User: A phenylalanine on an exposed strand lies in the middle of this site, between a helix and a loop. The target is a pyruvate/ketoisovalerate oxidoreductase catalytic domain-containing protein from a Eubacteriaceae bacterium.

Target sequence: MEKSYLFAGSGGQGVQTLGVLVAHASNEEGHFTTFLPAYGGEMRGGTSNCTIKMADEEIGSPEEKLYDNVIVLNKPSYDRFKGRVKKGGNLFINTALIEDAQADGVNIISINLSEAAKEAGSDKALNIVMYGLVLAHTKDISLENAEKVLNDKLGKKEQFRAVNKKAFDIGVNASK

Starting 63-residue minibinder: QDELKILLDYQLKVIMKAKSEEEAKEIFKEFYEKHPEYKKSKLVNFIIRRFLEAARELYRRRQ

This is the structural model for those sequences.
Amino acid sequence: MEKSYLFAGSGGQGVQTLGVLVAHASNEEGHFTTFLPAYGGEMRGGTSNCTIKMADEEIGSPEEKLYDNVIVLNKPSYDRFKGRVKKGGNLFINTALIEDAQADGVNIISINLSEAAKEAGSDKALNIVMYGLVLAHTKDISLENAEKVLNDKLGKKEQFRAVNKKAFDIGVNASK
Amino acid sequence: QDELKILLDYQLKVIMKAKSEEEAKEIFKEFYEKHPEYKKSKLVNFIIRRFLEAARELYRRRQ
């Protein structure tokens, strides 16, 4: 098995935290894992992005031209990266900021992250909603390991554990 | 395999705690000090170089 993920959005959407959580969850599952962050320099508040590769064999190159999963949290990221999905791959879209998404030959998975984060109790939890949705949909990592990593890496303060758990569960349930 | 797993803990630390390119450099310096055997790993060195390039761009924007 070898799977690749590209996450993109603005810095305020917690893209790097989302990607590194996925990378840690991949490690917890027992995969070989790489994590590469990047930042687009196009505009103020331009794209923040990262890539994860996970595999059952040692990874030779952490880079890809096309990805199994592309996750875009705002319009600039959608415009920039919608063409980077492998045929038959998944394109995850934040409909709070992206209207009328089009993608031939790929699976589009949509969620309004602003509404979902509000339901969880914090606008800052939108990345955790997407973490739950992505991993529940792809099944590359068990939800048990995904939740364990969420708690271990972001659950140090009790006040955030309940919001994080609710955000994660909202994302998981949206995959159904 | 272990080098990527260990490196990821340091990458998380940079993402969560570093407030400047210099702090990011210090975190990866600690990684190399604790794991000098990985100084010869082309994959580890590539990932750290790319990570520091990304951190430089991030903190340039915050300035």
């Amino acid at each position: 098995m070898e799977k690749s993920y590209l996450f993109a959005g603005s810095g305020g959407q917690g893209v790097q935290t989302l990607g590194v959580l996925v990378a840690h969850a991949s490690n917890e599952e027992g995969h070989f894992t790489t994590f590469l962050p990047a930042y687009g320099g196009e505009m103020r508040g331009g794209t923040s992005n990262c890539t994860i590769k996970m595999a059952d064999e040692e990874i030779g190159s952490p880079e890809e031209k096309l990805y199994d999963n592309v996750i875009v949290l705002n319009k600039p990221s959608y415009d920039r990266f919608k063409g980077r999905v492998k045929k038959g791959g998944n394109l995850f879209i934040n409909t709070a900021l992206i209207e009328d998404a089009q993608a031939d030959g790929v699976n589009i998975i949509s969620i309004n992250l602003s509404e979902a984060a509000k339901e969880a109790g914090s606008d800052k939890a939108l990345n955790i909603v997407m973490y739950g949705l992505v991993l529940a949909h792809t099944k590359d990592i068990s939800l048990e390991n995904a939740e364990k990593v969420l708690n271990d890496k972001l659950g140090k303060k009790e006040q955030f554990r309940a919001v994080n758990k609710k955000a994660f569960d909202i994302g998981v349930n949206a995959s159904k | 395999q272990d080098e990527l797993k260990i490196l990821l803990d340091y990458q998380l630390k940079v993402i969560m705690k570093a407030k400047s390119e210099e702090e990011a450099k210090e975190i990866f310096k600690e990684f190399y000090e604790k794991h000098p055997e990985y100084k010869k790993s082309k994959l580890v060195n590539f990932i750290i170089r790319r990570f520091l390039e990304a951190a430089r761009e991030l903190y340039r924007r915050r300035q």

How do they meet?

Advisor: The binder's first helix lies against the target's Val20, His24 and that phenylalanine, Phe35. Its fourth helix covers target residues Thr34 to Tyr39, plus Pro62 and Glu63. Every structure here, and every gain, loss or tie, is computed rather than measured.

User: What do the binder substitutions Lys5Arg and Leu58Lys do?

Advisor: Predicted affinity holds about level, so the parent sequence, the best design so far, stays. Lys5 only grazes target Asn27, whereas arginine hydrogen-bonds to the backbone of Asn27, Gly30 and His31. Position 58 loses a faint touch on target Tyr39. The added bonds bring no net benefit.

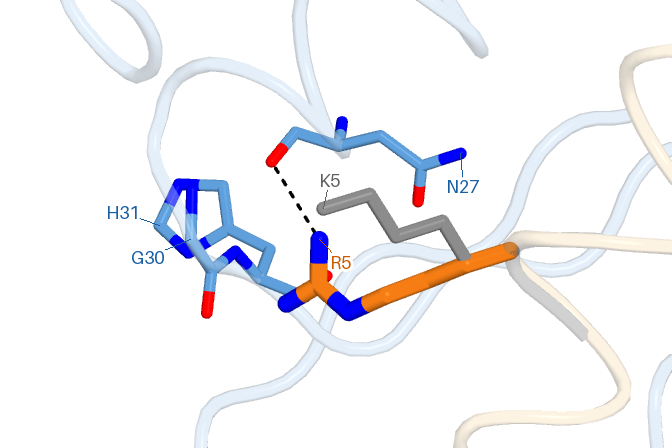
Lys5Arg near target Asn27, Gly30 and His31, with the old side chain gray, the new one orange and target residues blue. Only one of the repeated predictions is pictured each time, with dashes for its possible hydrogen bonds; the text goes by what most predictions agree on, which may be fewer bonds.

User: And Phe51Ile with Ala54Ile?

Advisor: Predicted affinity falls. On the fourth helix, Ile51 keeps target Pro37 but loses Phe35, while Ile54 adds target Ala38. Binder Ile47 also leaves target Thr34, so the bulkier residue at 54 may be shifting the helix.

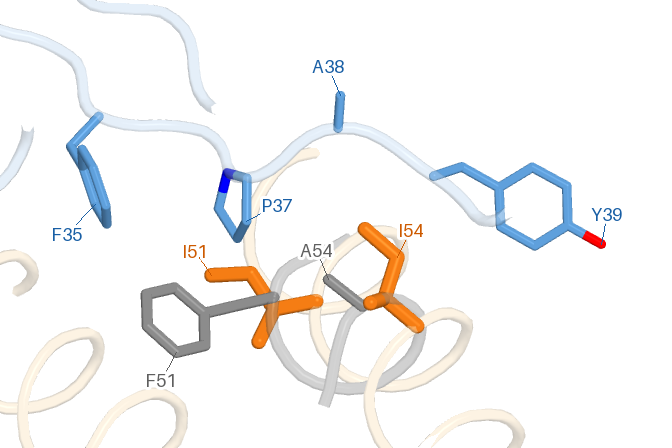
Phe51Ile and Ala54Ile beside target Phe35, Pro37, Ala38 and Tyr39.

User: What about Arg50Asp and Glu57Met?

Advisor: They are expected to hurt. Arg50's salt bridge to target Glu63 disappears, and aspartate probably adds repulsion between like charges. Met57 also gives up the contact with target Tyr39.

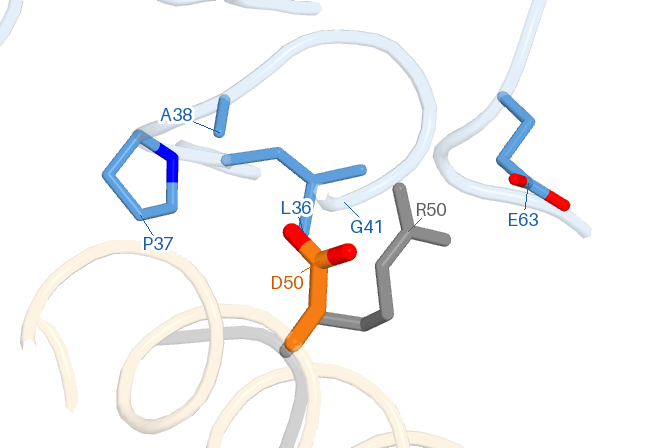
Arg50Asp with target Leu36, Pro37 and Glu63.

User: Leu8Phe with Leu58Asp?

Advisor: This candidate lowers predicted affinity. Phe8 meets the same target residues as leucine, Ala23, His24 and Phe35, but binder Gln11, Leu12 and Ile15 lose contacts, as though the ring props the first helix away. Asp58 finds no lasting partner.

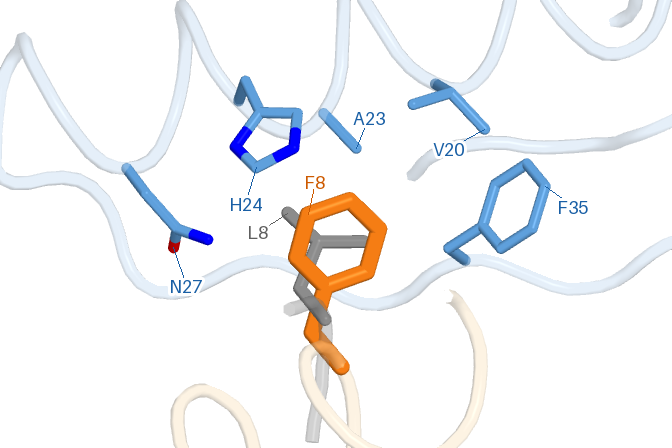
Leu8Phe among target Ala23, His24 and Phe35.

User: How do Leu12Trp and Phe46Tyr fare?

Advisor: Predicted affinity rises sharply, and this becomes the parent sequence. Trp12 retains leucine's contacts with target Val20, His24 and Lys153 and extends to Leu21 and Leu154, apparently filling a hydrophobic patch more fully. Tyr46 stays against target Pro62 and Glu63 and adds a hydrogen bond to Glu63, which phenylalanine's ring cannot supply. Binder Met16 also reaches target Thr17. Neither substitution can be credited separately.

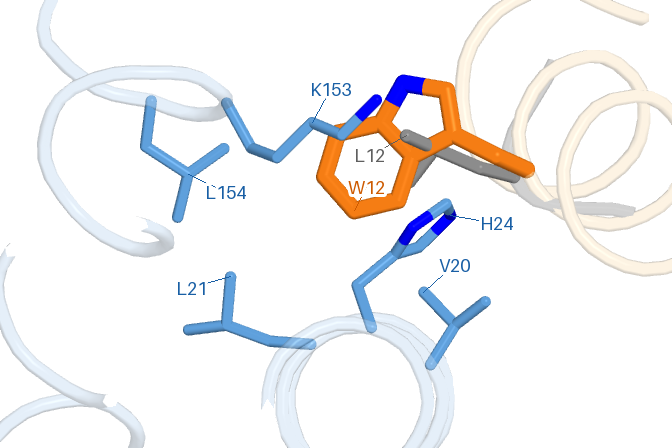
Leu12Trp among target Val20, Leu21, His24, Lys153 and Leu154.

User: Ile15Thr and Arg50Leu?

Advisor: Predicted affinity drops. The smaller, polar Thr15 keeps target Gln16 and Val20 but loses Phe35. Leu50 still rests on target Leu36, yet has no charge to pair with Glu63.

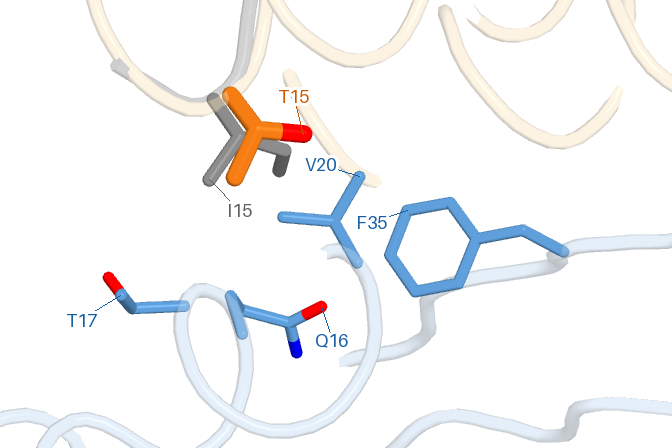
Ile15Thr near target Gln16, Val20 and Phe35.

User: What happens with Tyr46Glu and Ile47Thr?

Advisor: They are expected to hurt badly. Glu46 loses the ring's contacts with target Pro62 and Glu63, hydrogen bond included, and may be repelled by that acid. Ile47 sits against target Thr34 and Pro62, whereas threonine merely brushes Phe35 and Leu36. Binder Ile15 and Met16 lose contacts too.

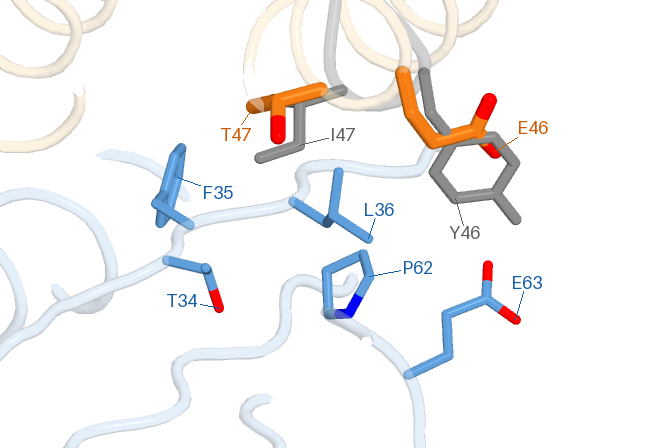
Tyr46Glu and Ile47Thr with target Thr34, Leu36, Pro62 and Glu63.

User: Leu4Met with Glu57Gly?

Advisor: There is little predicted change, and neither is kept. Methionine takes over leucine's contact with target Thr34, and binder Glu57 has no stable contact to lose in this parent sequence. Contacts near the binder's N-terminus rearrange, with both gains and losses.

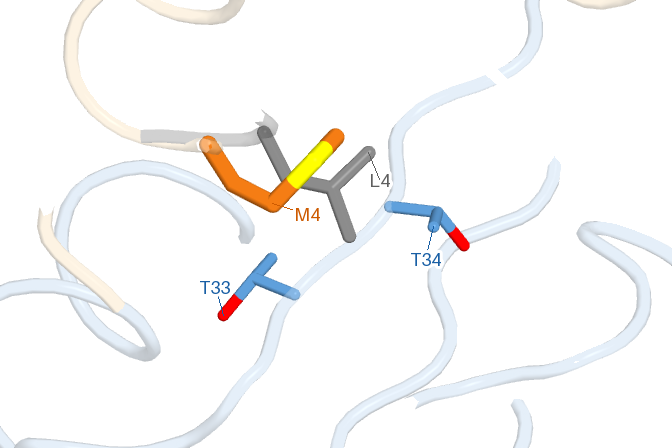
Leu4Met beside target Thr33 and Thr34.

User: And Asp9His with Arg61Tyr?

Advisor: Predicted affinity falls. His9 settles against target His24, which aspartate hardly reaches. Tyr61 trades arginine's hydrogen bond to the target's Gly46 backbone for contact with Met43, possibly a poor exchange.

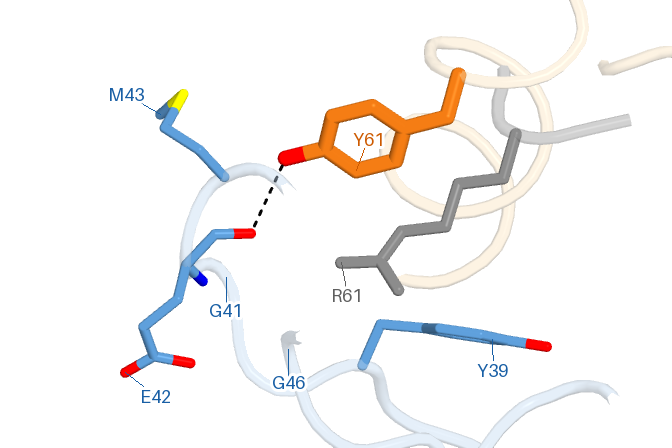
Arg61Tyr near target Tyr39, Met43 and Gly46.

User: Gln1Trp and Ile47Thr?

Advisor: A large fall in predicted affinity follows. Trp1 keeps target Phe32 and Glu58 but loses glutamine's hydrogen bond to the Ile59 backbone. Thr47 again makes only glancing contacts. Its presence in both steep falls suggests that isoleucine's nonpolar bulk matters, though neither candidate isolates it.

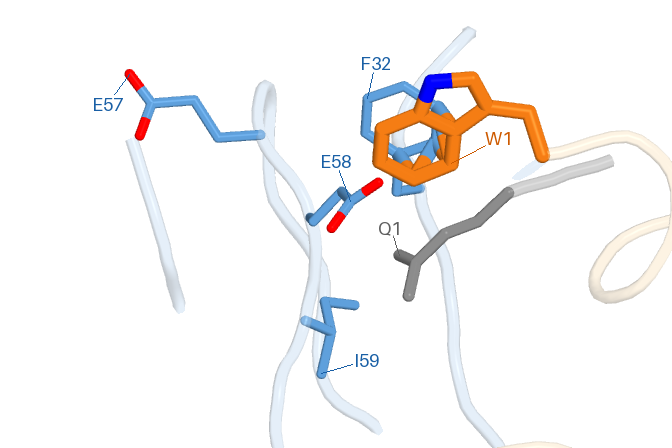
Gln1Trp beside target Phe32, Glu58 and Ile59.

User: What about Phe51His and Leu58Lys?

Advisor: The pair is expected to help, and both enter the parent sequence. His51 keeps target Pro37 and loses Phe35. Lys58 lies against target Tyr39, where leucine only skims Gln16 and Ser48, and binder Ala54 regains Tyr39. Better coverage of that ring may explain the gain, but Leu58Lys also appears in an earlier neutral pair, so the credit is uncertain.

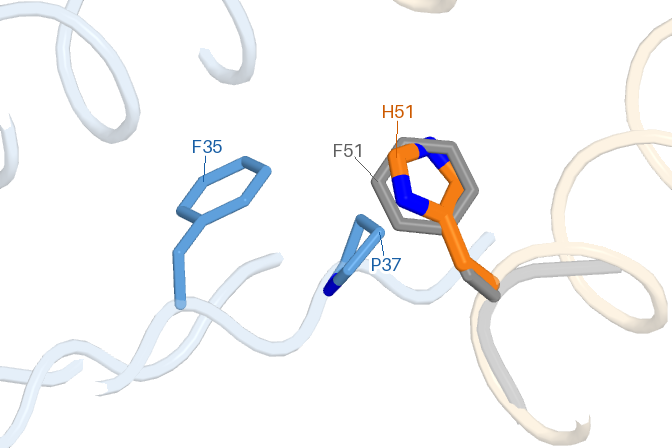
Phe51His with target Phe35 and Pro37.

User: Lys5His with Glu57Arg?

Advisor: Predicted affinity is essentially unchanged, so the parent sequence stands. His5 turns a faint contact with target Asn27 into a hydrogen bond, and Arg57 stays on target Tyr39 while bonding to its backbone. Such bonds may do little more than replace those to water.

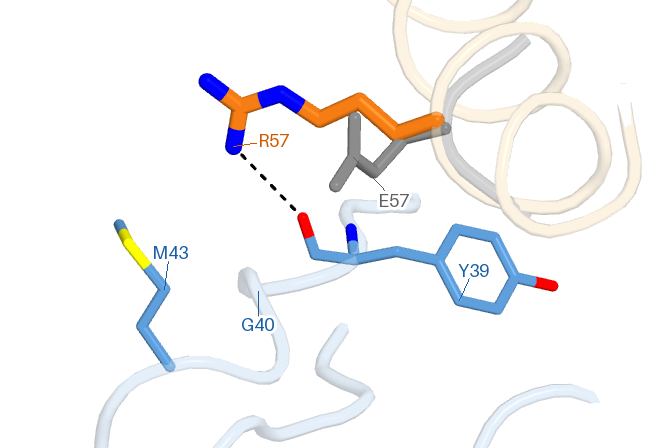
Glu57Arg near target Tyr39, Gly40 and Met43.

User: How about Lys5Asp and Asp9Ser?

Advisor: They are expected to hurt, and the binder docks differently. Asp5 hydrogen-bonds to target Gln16 instead of sitting near Asn27, while Ser9 loses light contacts with target His24 and Lys153. With the whole binder moved, these contacts cannot identify the cause.

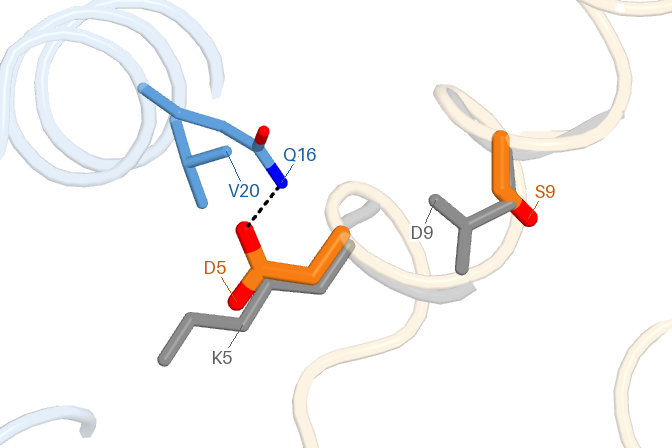
Lys5Asp and Asp9Ser with target Gln16 and Val20, the old binder overlaid on the new pose.

User: Leu8Asn and Lys58Met?

Advisor: The prediction is about even, and neither carries forward. Asn8 exchanges leucine's nonpolar contacts for hydrogen bonds with target His24 and Asn27, which may compensate. Met58 covers target Tyr39 as lysine does.

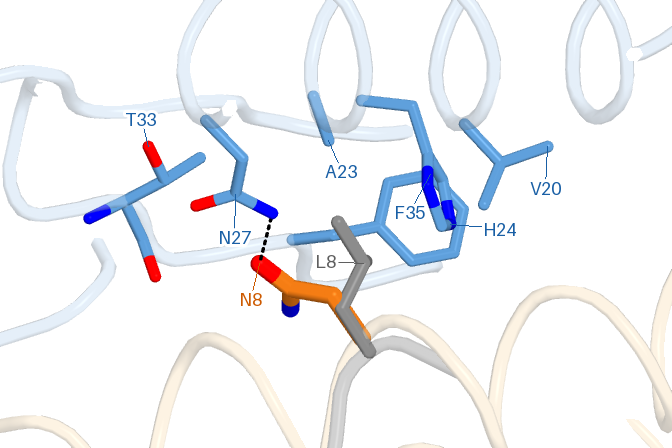
Leu8Asn among target Ala23, His24, Asn27 and Phe35.

User: Asp9Asn with Lys58Arg?

Advisor: Predicted affinity hardly moves, leaving the parent sequence in place. Asn9 remains at the fringe of target His24 and Lys153, and arginine offers target Tyr39 another long side chain.

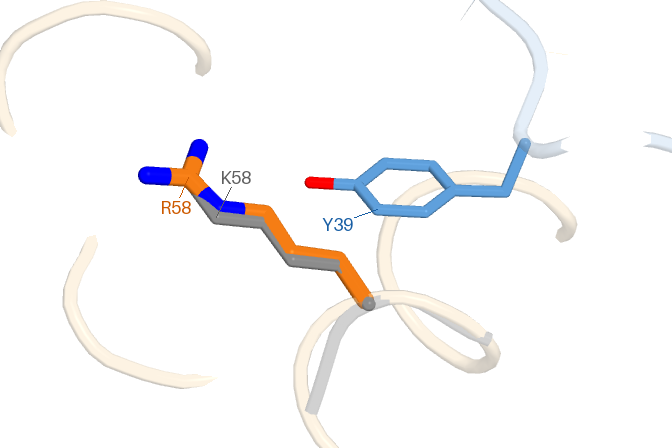
Lys58Arg beside target Tyr39.

User: What do Ile47Lys and Lys58Asp do?

Advisor: Predicted affinity falls steeply. Lys47 hydrogen-bonds to the target's Phe35 backbone but abandons Thr34, Leu36 and Pro62, a largely nonpolar patch that probably suits a charge poorly. Binder Gln11 loses its own bond to that backbone, and the short Asp58 scarcely reaches target Tyr39.

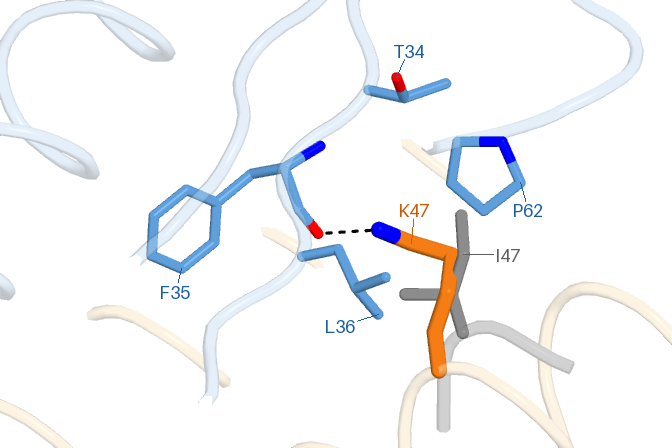
Ile47Lys among target Thr34, Phe35, Leu36 and Pro62.

User: And Leu43Phe with Glu57Val?

Advisor: This candidate is predicted to be about neutral and is not adopted. Phe43 spreads from target Pro62 onto Thr34 and Ile59 through Ser61, but binder Leu4 and Ile47 lose Thr34, and Ile47 also loses Leu36. The ring may simply displace its neighbours. Val57 keeps target Tyr39.

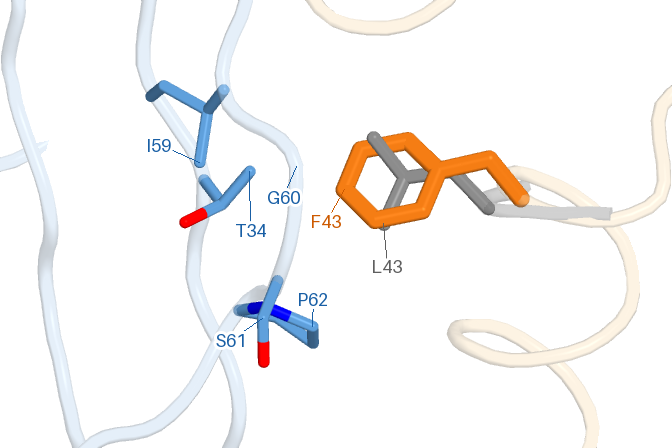
Leu43Phe against target Thr34 and Ile59 through Pro62.

User: Which design comes out best overall?

Advisor: The one carrying Leu12Trp, Phe46Tyr, Phe51His and Leu58Lys. Its predicted affinity is far above the starting design's, and its interface is modelled with confidence.

Final sequence: QDELKILLDYQWKVIMKAKSEEEAKEIFKEFYEKHPEYKKSKLVNYIIRRHLEAAREKYRRRQ

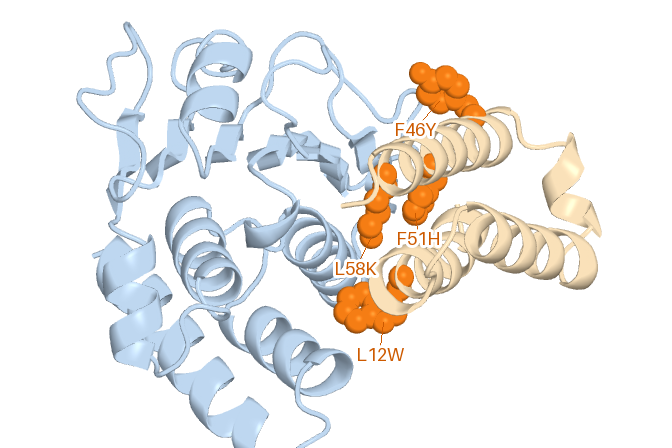
The final complex, with the target pale blue, the binder pale orange and the substituted side chains as orange spheres.

User: So what does this target want from a binder?

Advisor: On the binder's first helix, the predictions favor tryptophan at 12 for the patch around target Leu21 and Leu154, a hydrophobic residue at 15, and Gln11 bonded to the target's Phe35 backbone. On the fourth, they favor isoleucine at 47 between target Thr34, Leu36 and Pro62, with Tyr46 and Arg50 engaging target Glu63. Histidine at 51 and alanine at 54 suit target Pro37, and a long side chain at 58, whether lysine, arginine or methionine, suits target Tyr39.

They disfavor threonine or lysine at 47, acids at 46, 50 or 58, and loss of the Arg50 salt bridge. Extra bulk at 8 or 54 is suspect, and added hydrogen bonds from 5 or 57 show no benefit. Because the substitutions come in pairs, each single-position preference remains an inference.